# Side-chain requirements of a helical minibinder for a cupin domain

Target, a cupin domain from Alphaproteobacteria: MRAADRSAIGSAESGLSEELLSPGLTGGFEMIRSVFAPGAESEGLRPARESEHGGVVISGTLILTIGARRFELGTGDSFQFAGQPYAWKNPGEIPTEVIWIVAPPVY

Starting design, an 85-residue minibinder: SLANAIRALLAFIRNLAAKGEKSKDFYKWAAAATQALIDLVDEIIEKLEGGGEDDDDEAKLIEEFKFVKEELEASKEEFEKKANS

Structure prediction before any mutation:
């Protein structure tokens, strides 16, 4: 199941590697350790859903575009948004690690 | 700072828990998520302690993360009580 599943924020084809930190059987949110390969980017603009998103960059750099606003996030930066289309990119040459929560989970 | 970012993520989880009526399973998930943050903080502290420096800034950072860990542990206990009530 896990190898075939797409996450709320991307897929393995986009250069995103994921470890589910929440059980995934029940509950109101999904918590993921997301590792973005160097140069990885979302497949275009991710659609706005009614989910709330929150996260923190553990290491590396992540460009996060939320609506019309672009944020360059480094280690120790956090983000939070809801109800807006978004895109991400690892502009660097090392993997970027993020702890990312989506509530409710998006299937 | 990373310590403040982790506190912000805990606040995000707590805000989710404060919305509407939540099941026992939600609180089990919240406790598990909080535990994952505790594990992350432990990894960070281990890396800082393994640096081998007598740096006042590093010592302050370690104390900051230990304080964050205490906060996380208190929140996890709170979630566990609700999960088992």
């Amino acid at each position: 199941m896990r190898a075939a599943d797409r996450s709320a924020i991307g897929s393995a084809e986009s250069g995103l590697s994921e470890e589910l930190l929440s059980p995934g059987l029940t509950g109101g949110f999904e918590m993921i350790r997301s590792v973005f390969a160097p140069g990885a980017e979302s497949e275009g603009l991710r659609p706005a859903r009614e989910s709330e998103h929150g996260g923190v960059v553990i290491s590396g750099t992540l460009i996060l575009t939320i609506g019309a606003r672009r944020f360059e996030l480094g280690t120790g930066d956090s983000f939070q948004f809801a109800g807006q289309p978004y895109a991400w990119k690892n502009p660097g040459e090392i993997p970027t690690e993020v702890i990312w929560i989506v509530a409710p989970p998006v299937y | 700072s990373l310590a403040n970012a982790i506190r912000a993520l805990l606040a995000f989880i707590r805000n989710l828990a404060a919305k509407g009526e939540k099941s026992k399973d939600f609180y089990k998930w919240a406790a598990a998520a909080t535990q994952a943050l505790i594990d992350l903080v432990d990894e960070i502290i281990e890396k800082l302690e393994g640096g081998g420096e007598d740096d006042d800034d590093e010592a302050k950072l370690i104390e900051e993360f230990k304080f964050v860990k205490e906060e996380l542990e208190a929140s996890k206990e709170e979630f566990e009580k609700k999960a088992n009530s």

The site lay across the target's β-strands, where Met31, Val56, Ile58, Ile99, Ile101 and Ala103 formed a nonpolar surface together with Gly54 and Gly55. It also included polar residues such as Glu52, Ser78 and Gln80, and a loop containing Leu21, Pro23 and Phe29. Helix 1 of the binder rested mainly on the strands, while helix 2 extended from that loop to target Ile58.

All structures and effects described here were predicted computationally, and none was tested by experiment. Mutations always refer to the binder, and each variant was built from and compared with the current lead, initially the starting design.

## 1. L2E

Leu2, at the beginning of helix 1, lay against target Ile58 and Gly76. Its replacement by glutamate was predicted to be deleterious and was not retained. The variant could not be placed reliably on the target, so its contacts were unknown, but a carboxylate was probably a poor substitute for leucine beside a nonpolar isoleucine.

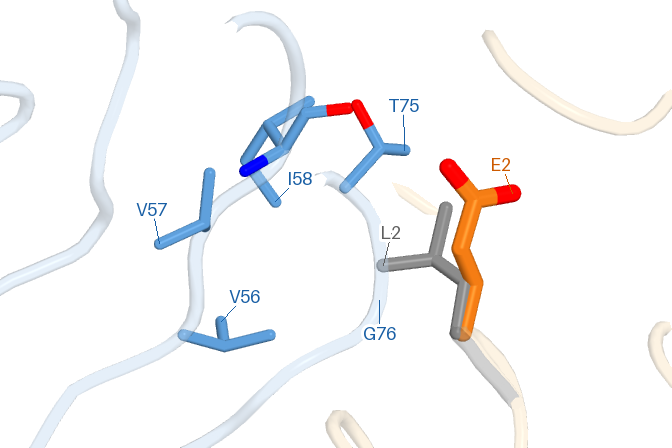
L2E laid onto the earlier design's pose, with the old side chain in gray, the new one in orange and target residues, including Ile58 and Gly76, in blue. Throughout, dashed lines are the polar contacts of just the one model drawn; only those that persist from model to model count as bonds in the text.

## 2. D25V/A33D/L37M

In helix 2, Ala33 touched target Phe29 and Leu37 touched target Met31, whereas Asp25 had no consistent partner. The combination was predicted to be neutral, and the starting design remained the current lead. Asp33 hydrogen-bonded to target Ser22, Met37 stayed on Met31, and Val25 grazed the target loop. Binder Trp29 gained a hydrogen bond to the backbone of target Gly24, but binder Ala36 lost target Leu21. Gains and losses may have cancelled.

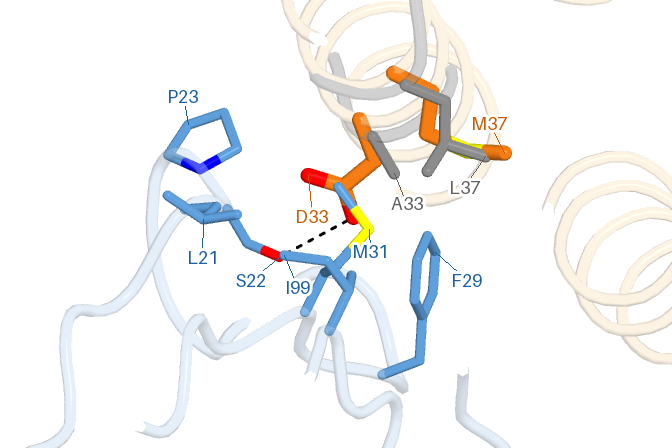
A33D and L37M with target residues including Ser22, Phe29 and Met31.

## 3. K19I

Isoleucine replaced Lys19, a loop residue after helix 1 that formed a salt bridge with target Glu52. Predicted affinity decreased, and the mutation was dropped. No dependable binding geometry emerged, although the loss of charge pairing, which isoleucine cannot provide, was a plausible cause.

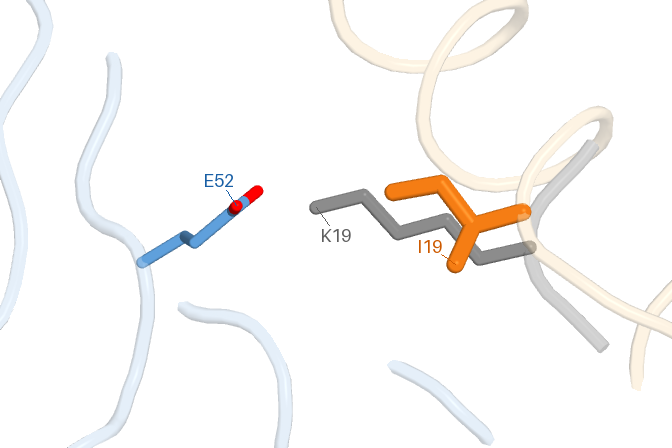
K19I shown with target Glu52.

## 4. K19R/E21P/A33S

Binder Lys19 paired with target Glu52, Glu21 in the same binder loop had no stable contact, and Ala33 rested on target Phe29. With all three mutated, the variant ranked better and became the current lead. Arg19 kept the salt bridge, Ser33 stayed on Phe29, and Pro21 remained outside the interface. Binder Trp29 also gained a hydrogen bond to the Phe29 backbone. Arginine's broader charged group or a loop stiffened by proline might have helped, but no mutation could be credited individually.

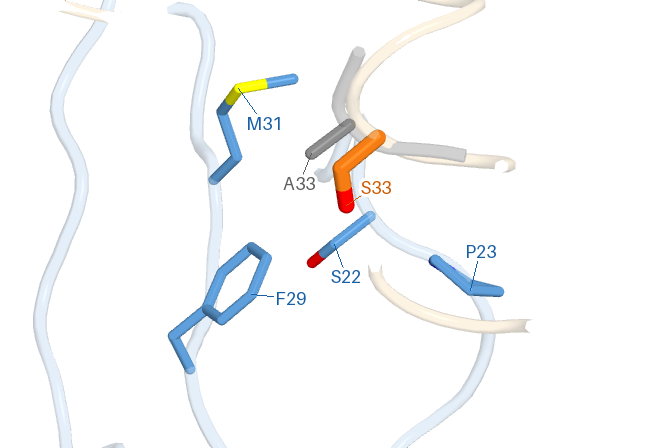
A33S with target Ser22, Pro23, Phe29 and Met31.

## 5. I44L

Ile44, late in helix 2, made no persistent contact with the target. Exchanging it for leucine was predicted to boost binding, and the mutation was carried forward. Leu44 only brushed target Ile58, which hardly explained the gain. Leucine's greater preference for helices may have contributed.

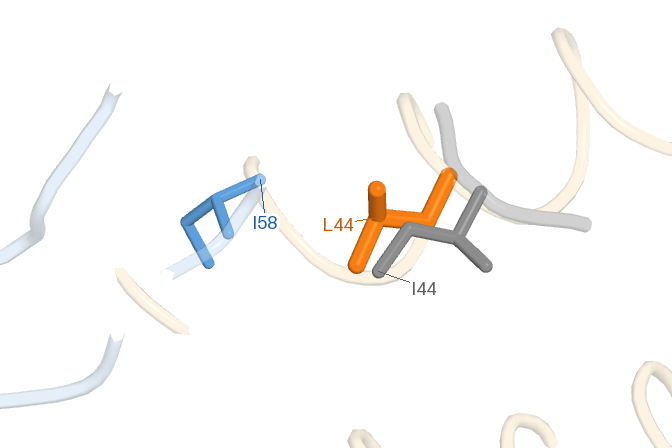
I44L shown with target Ile58.

## 6. F12Y/L16M/A32Y

Binder Phe12 lay across target Glu52, His53, Gly54, Gln80 and Ile101. Leu16 met target Phe29 and Ala103, and Ala32 met target Pro23. The triple variant ranked worse and was set aside. Tyr12 hydrogen-bonded to Glu52 but kept its packing only with Ile101, Met16 lost Ala103, and binder Ile13 parted from Ile101. Tyr32 added contact with target Ser22. The new interactions apparently failed to compensate for sparser packing along helix 1.

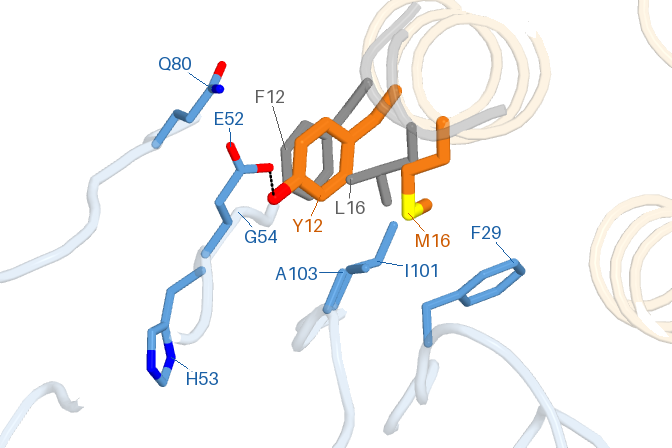
F12Y and L16M with target residues including Phe29, Glu52, Ile101 and Ala103.

## 7. L9Q/L16F/F26L

Binder Leu9 covered target Gly55, Val56, Ile99 and Ile101, Leu16 contacted target Phe29 and Ala103, and Phe26 lay on target Gly28 and Phe29. Predicted affinity decreased sharply when they were mutated together, so the current lead stood. The variant's placement was too uncertain to assign contacts. A polar glutamine amide on the nonpolar strands was a likely liability, although the other mutations could have shared responsibility.

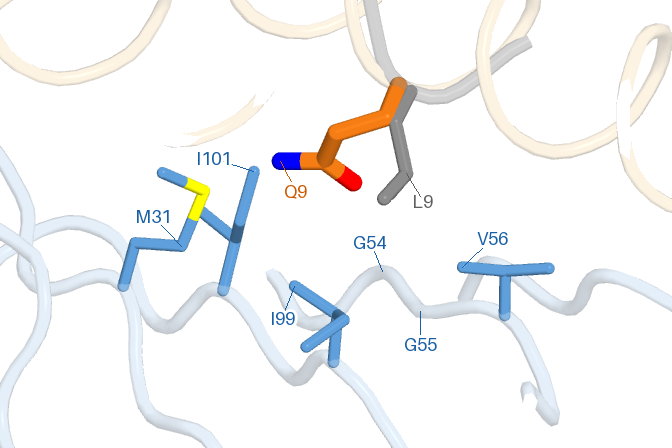
L9Q laid onto the earlier design's pose, with target residues including Gly55, Val56, Ile99 and Ile101.

## 8. W29N

Binder Trp29, in helix 2, spread over target Ser22, Pro23, Gly27, Phe29 and Glu30 and hydrogen-bonded to the Phe29 backbone. With asparagine in its place, the variant ranked far better and became the current lead.

Asn29 preserved the hydrogen bond and the contacts with Pro23, Gly27 and Phe29. Around it, binder Ala30 gained contact with target Phe29, binder Ser33 reached target Met31, and binder Phe26 switched from target Gly28 to Gly27. Removing the bulky indole probably let helix 2 settle more closely against the loop, whose backbone suited a compact polar partner.

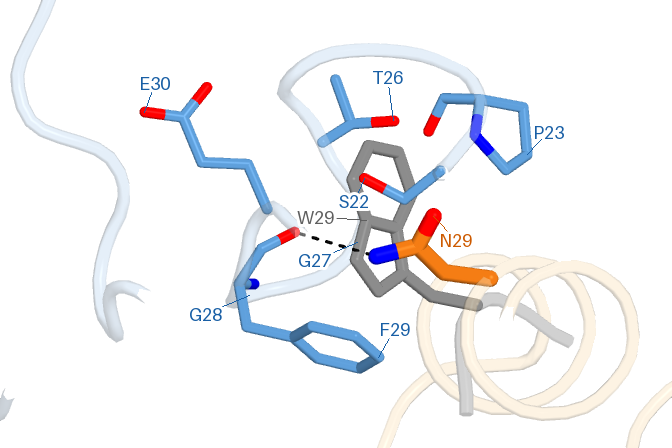
W29N with target residues including Pro23, Gly27 and Phe29.

## 9. L2M/A30K/L40V

Binder Leu2 contacted target Ile58 and Gly76, Ala30 touched target Phe29, and Leu40 spanned target Ile58 and Ile99. These mutations were predicted to diminish binding greatly and were discarded. Met2 and Lys30 kept their predecessors' partners, but the shorter Val40 lost Ile58. Binder Ala5, Phe26 and Asn29 also lost target Gly76, Phe29 and Pro23, respectively. Such scattered losses suggested a shift in how the binder sat, without identifying the mutation responsible.

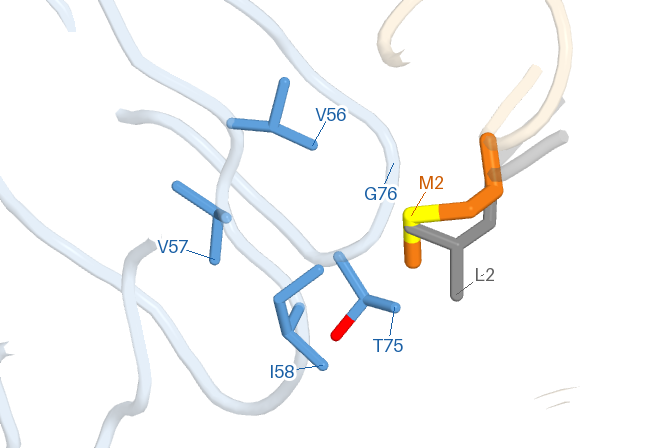
L2M with target residues including Ile58 and Gly76.

## 10. A8S/E58I

Neither binder Ala8 in helix 1 nor binder Glu58 in helix 3 engaged the target consistently. Mutating both was predicted to be beneficial, and the pair entered the current lead. Ser8 lightly touched target Val56 and Ser78, while the new isoleucine stayed outside the interface. A small hydroxyl group might suit this partly polar edge, but the contacts did not account for the improvement or separate the two mutations.

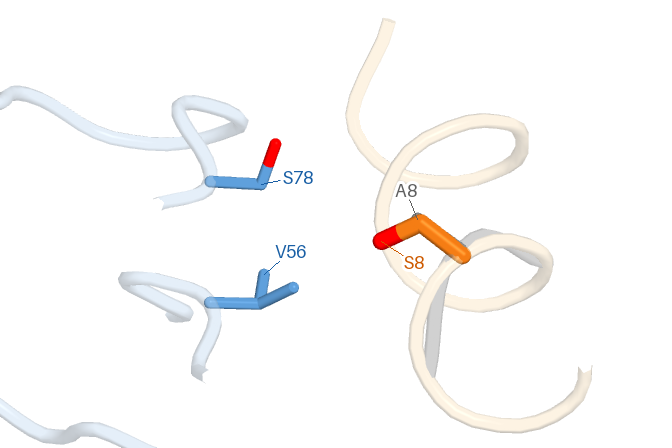
A8S with target Val56 and Ser78.

## 11. L9V

Valine replaced Leu9, which rested on target Gly55, Val56, Ile99 and Ile101. The variant ranked worse, and leucine was kept. Val9 still met Val56 and Ile101 but no longer reached Gly55 or Ile99. Hydrophobicity alone thus seemed insufficient: glycine offers no side chain, so the binder presumably had to supply the length to reach it.

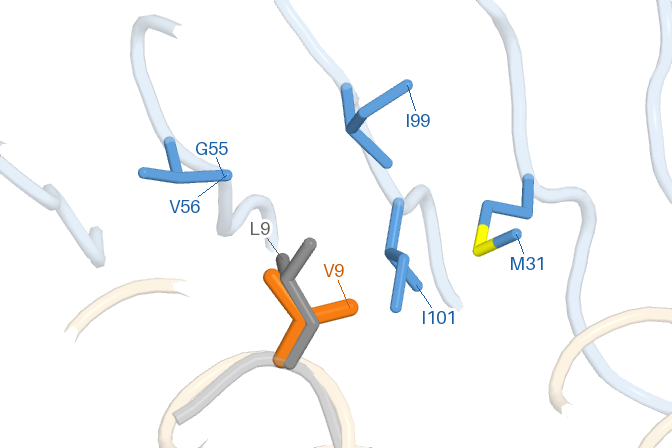
L9V with target Met31, Gly55, Val56, Ile99 and Ile101.

## 12. S33E

Binder Ser33 sat against target Phe29 and Met31. With glutamate here, predicted affinity decreased, leaving the current lead unchanged. Glu33 nevertheless kept both contacts and formed hydrogen bonds to target Ser22 and to the backbones of Ser22 and Met31. The cost of removing water from a long, charged side chain and fitting it into this space may have exceeded the return from those bonds.

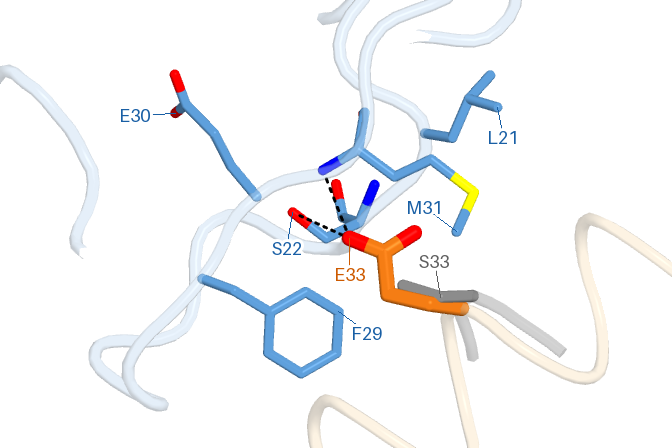
S33E with target residues including Ser22, Phe29 and Met31.

## 13. L2E/S8A

This variant altered Leu2, which lay on target Ile58 and Gly76, and reverted Ser8, which skimmed target Val56 and Ser78. It was predicted to be deleterious and was not adopted. Glu2 exchanged its position's former partners for target Thr75, and Ala8 retained only a marginal contact with Ser78. The result agreed with that of L2E alone in suggesting a need for nonpolar packing at position 2, although the reversion may also have mattered.

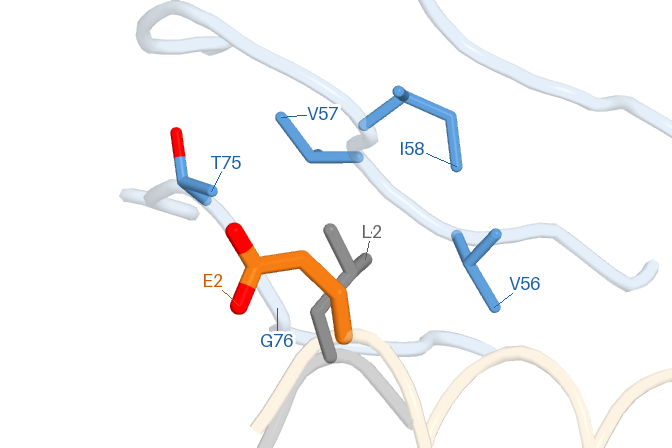
L2E with target residues including Ile58, Thr75 and Gly76.

## 14. F12K/S33H/L37I

Binder Phe12 covered target Glu52 through Gly54, Gln80 and Ile101, while Ser33 touched target Phe29 and shared target Met31 with Leu37. The variant ranked far worse and was rejected. Lys12 retained only Ile101 and formed no salt bridge with Glu52. His33 hydrogen-bonded to target Ser22, and Ile37 stayed on Met31. Elsewhere, binder Ile13 lost Ile101, and binder Asp25 lost a hydrogen bond it had by then acquired with target Thr26. Removal of the broad phenyl ring probably contributed, but its effect was not isolated.

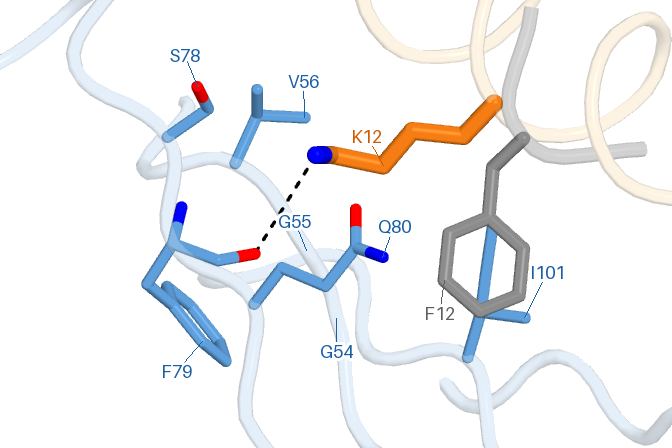
F12K with target residues including Gly54, Gln80 and Ile101.

## 15. D54G/E70K

Binder Asp54, in the loop before helix 3, and Glu70, within that helix, had no regular partners on the target. Their mutation left predicted affinity essentially unchanged, and the current lead was retained. Neither new residue engaged the target, consistent with tolerance of charge changes at these positions.

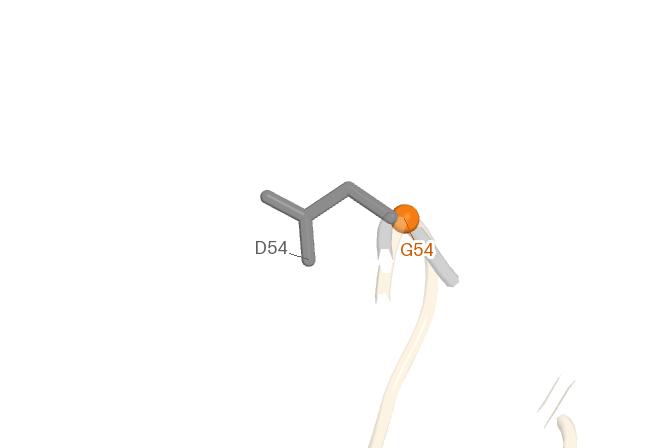
D54G, with no target residue near enough to be drawn.

## 16. A5L/L9F/R19Y

Binder Ala5 fitted against target Val56 and Gly76, Leu9 covered target Gly55, Val56, Ile99 and Ile101, and Arg19 paired with target Glu52. The combination was predicted to be strongly deleterious and was not kept. No reliable arrangement of the complex was obtained. Larger residues at positions 5 and 9 may have held helix 1 off the strands, while tyrosine could not replace the positive charge.

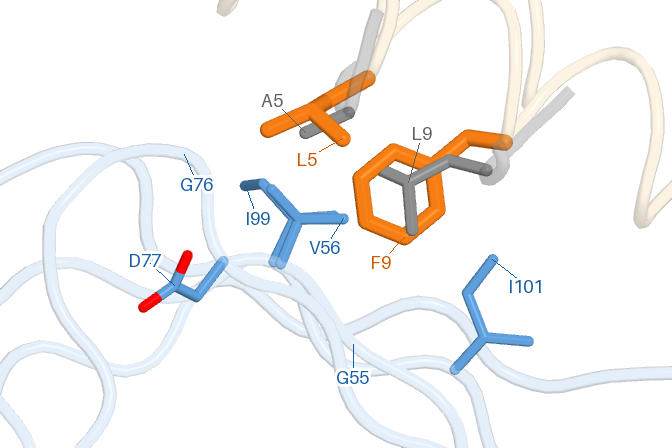
L9F and A5L with target residues including Val56, Gly76, Ile99 and Ile101.

## 17. A59R

Ala59 in helix 3 lacked any lasting target contact. The arginine variant ranked about the same and was not carried forward. Arg59 likewise found no partner, which probably explained why its added size and charge mattered little.

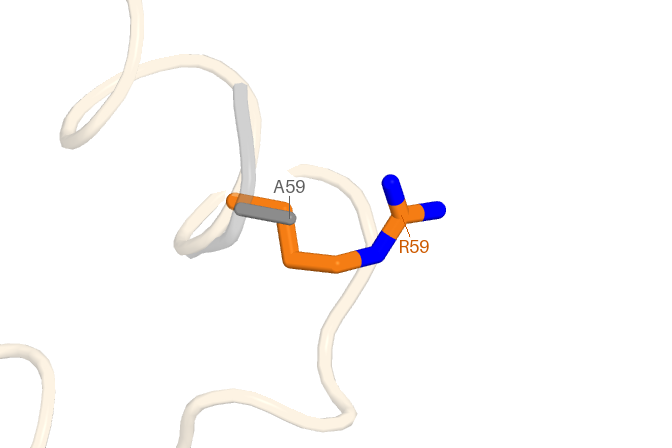
A59R, with no target residue close enough to appear.

## 18. D25E

Asp25, early in helix 2, hydrogen-bonded to target Thr26. Lengthening it to glutamate was predicted to be neutral, and aspartate was retained. Glu25 lost the bond and only grazed target Thr26 and Gly27, suggesting that this peripheral interaction contributed little.

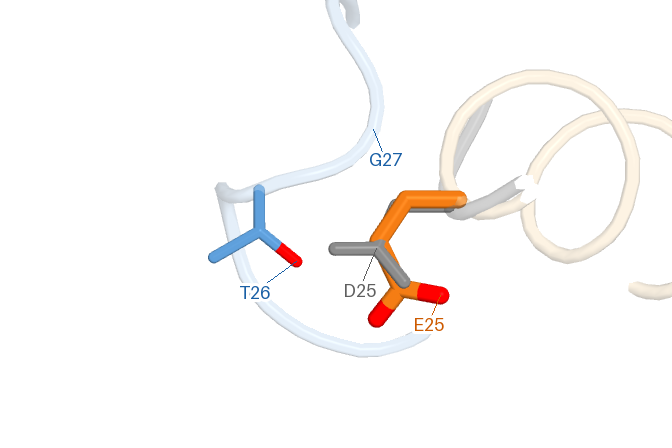
D25E with target Thr26 and Gly27.

## The final design and the target's preferences

The best design overall was variant 10, which carried A8S/K19R/E21P/W29N/A33S/I44L/E58I relative to the starting design. It ranked far better than the start, and its interface was predicted with confidence.

Final sequence: SLANAIRSLLAFIRNLAARGPKSKDFYKNAAASTQALIDLVDELIEKLEGGGEDDDDIAKLIEEFKFVKEELEASKEEFEKKANS

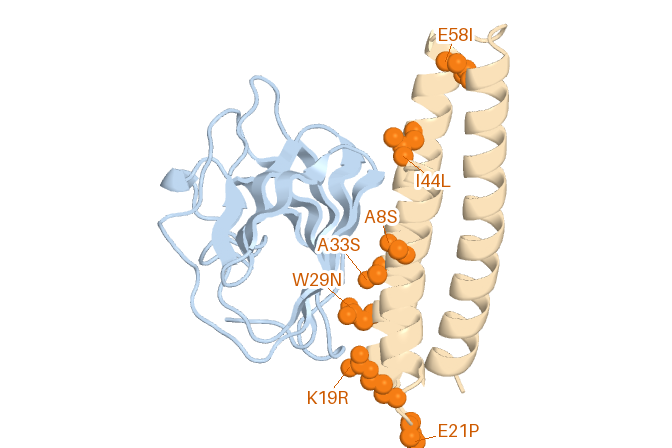
The whole final complex, with the target in pale blue, the binder in pale orange and side chains that differ from the start as orange spheres.

On the strands, the predictions favored closely fitted nonpolar side chains. Binder Leu2 and Leu40 covered target Ile58, Leu9 reached target Gly55 and Ile99, and Phe12 lay across target Gly54 and Ile101, supported by binder Ala5, Ile13, Leu16 and Leu37. Single mutations supported leucine at positions 2 and 9, and at the peripheral position 44, whereas the case for Phe12 rested on combined mutations. A positive residue at position 19 was preferred opposite target Glu52. Binder Glu43 also formed a salt bridge with target Arg33, but was never varied.

Against the target loop, the predictions favored compact residues, above all asparagine at binder position 29, bonded to the backbone of target Phe29, with alanine and serine accompanying it at positions 30 and 33. They argued against glutamate at positions 2 and 33, a shorter side chain at 9 and loss of the charge at 19. Less directly, they disfavored added bulk at positions 5 and 9 and polar groups at 9 and 12, even where a new hydrogen bond was gained.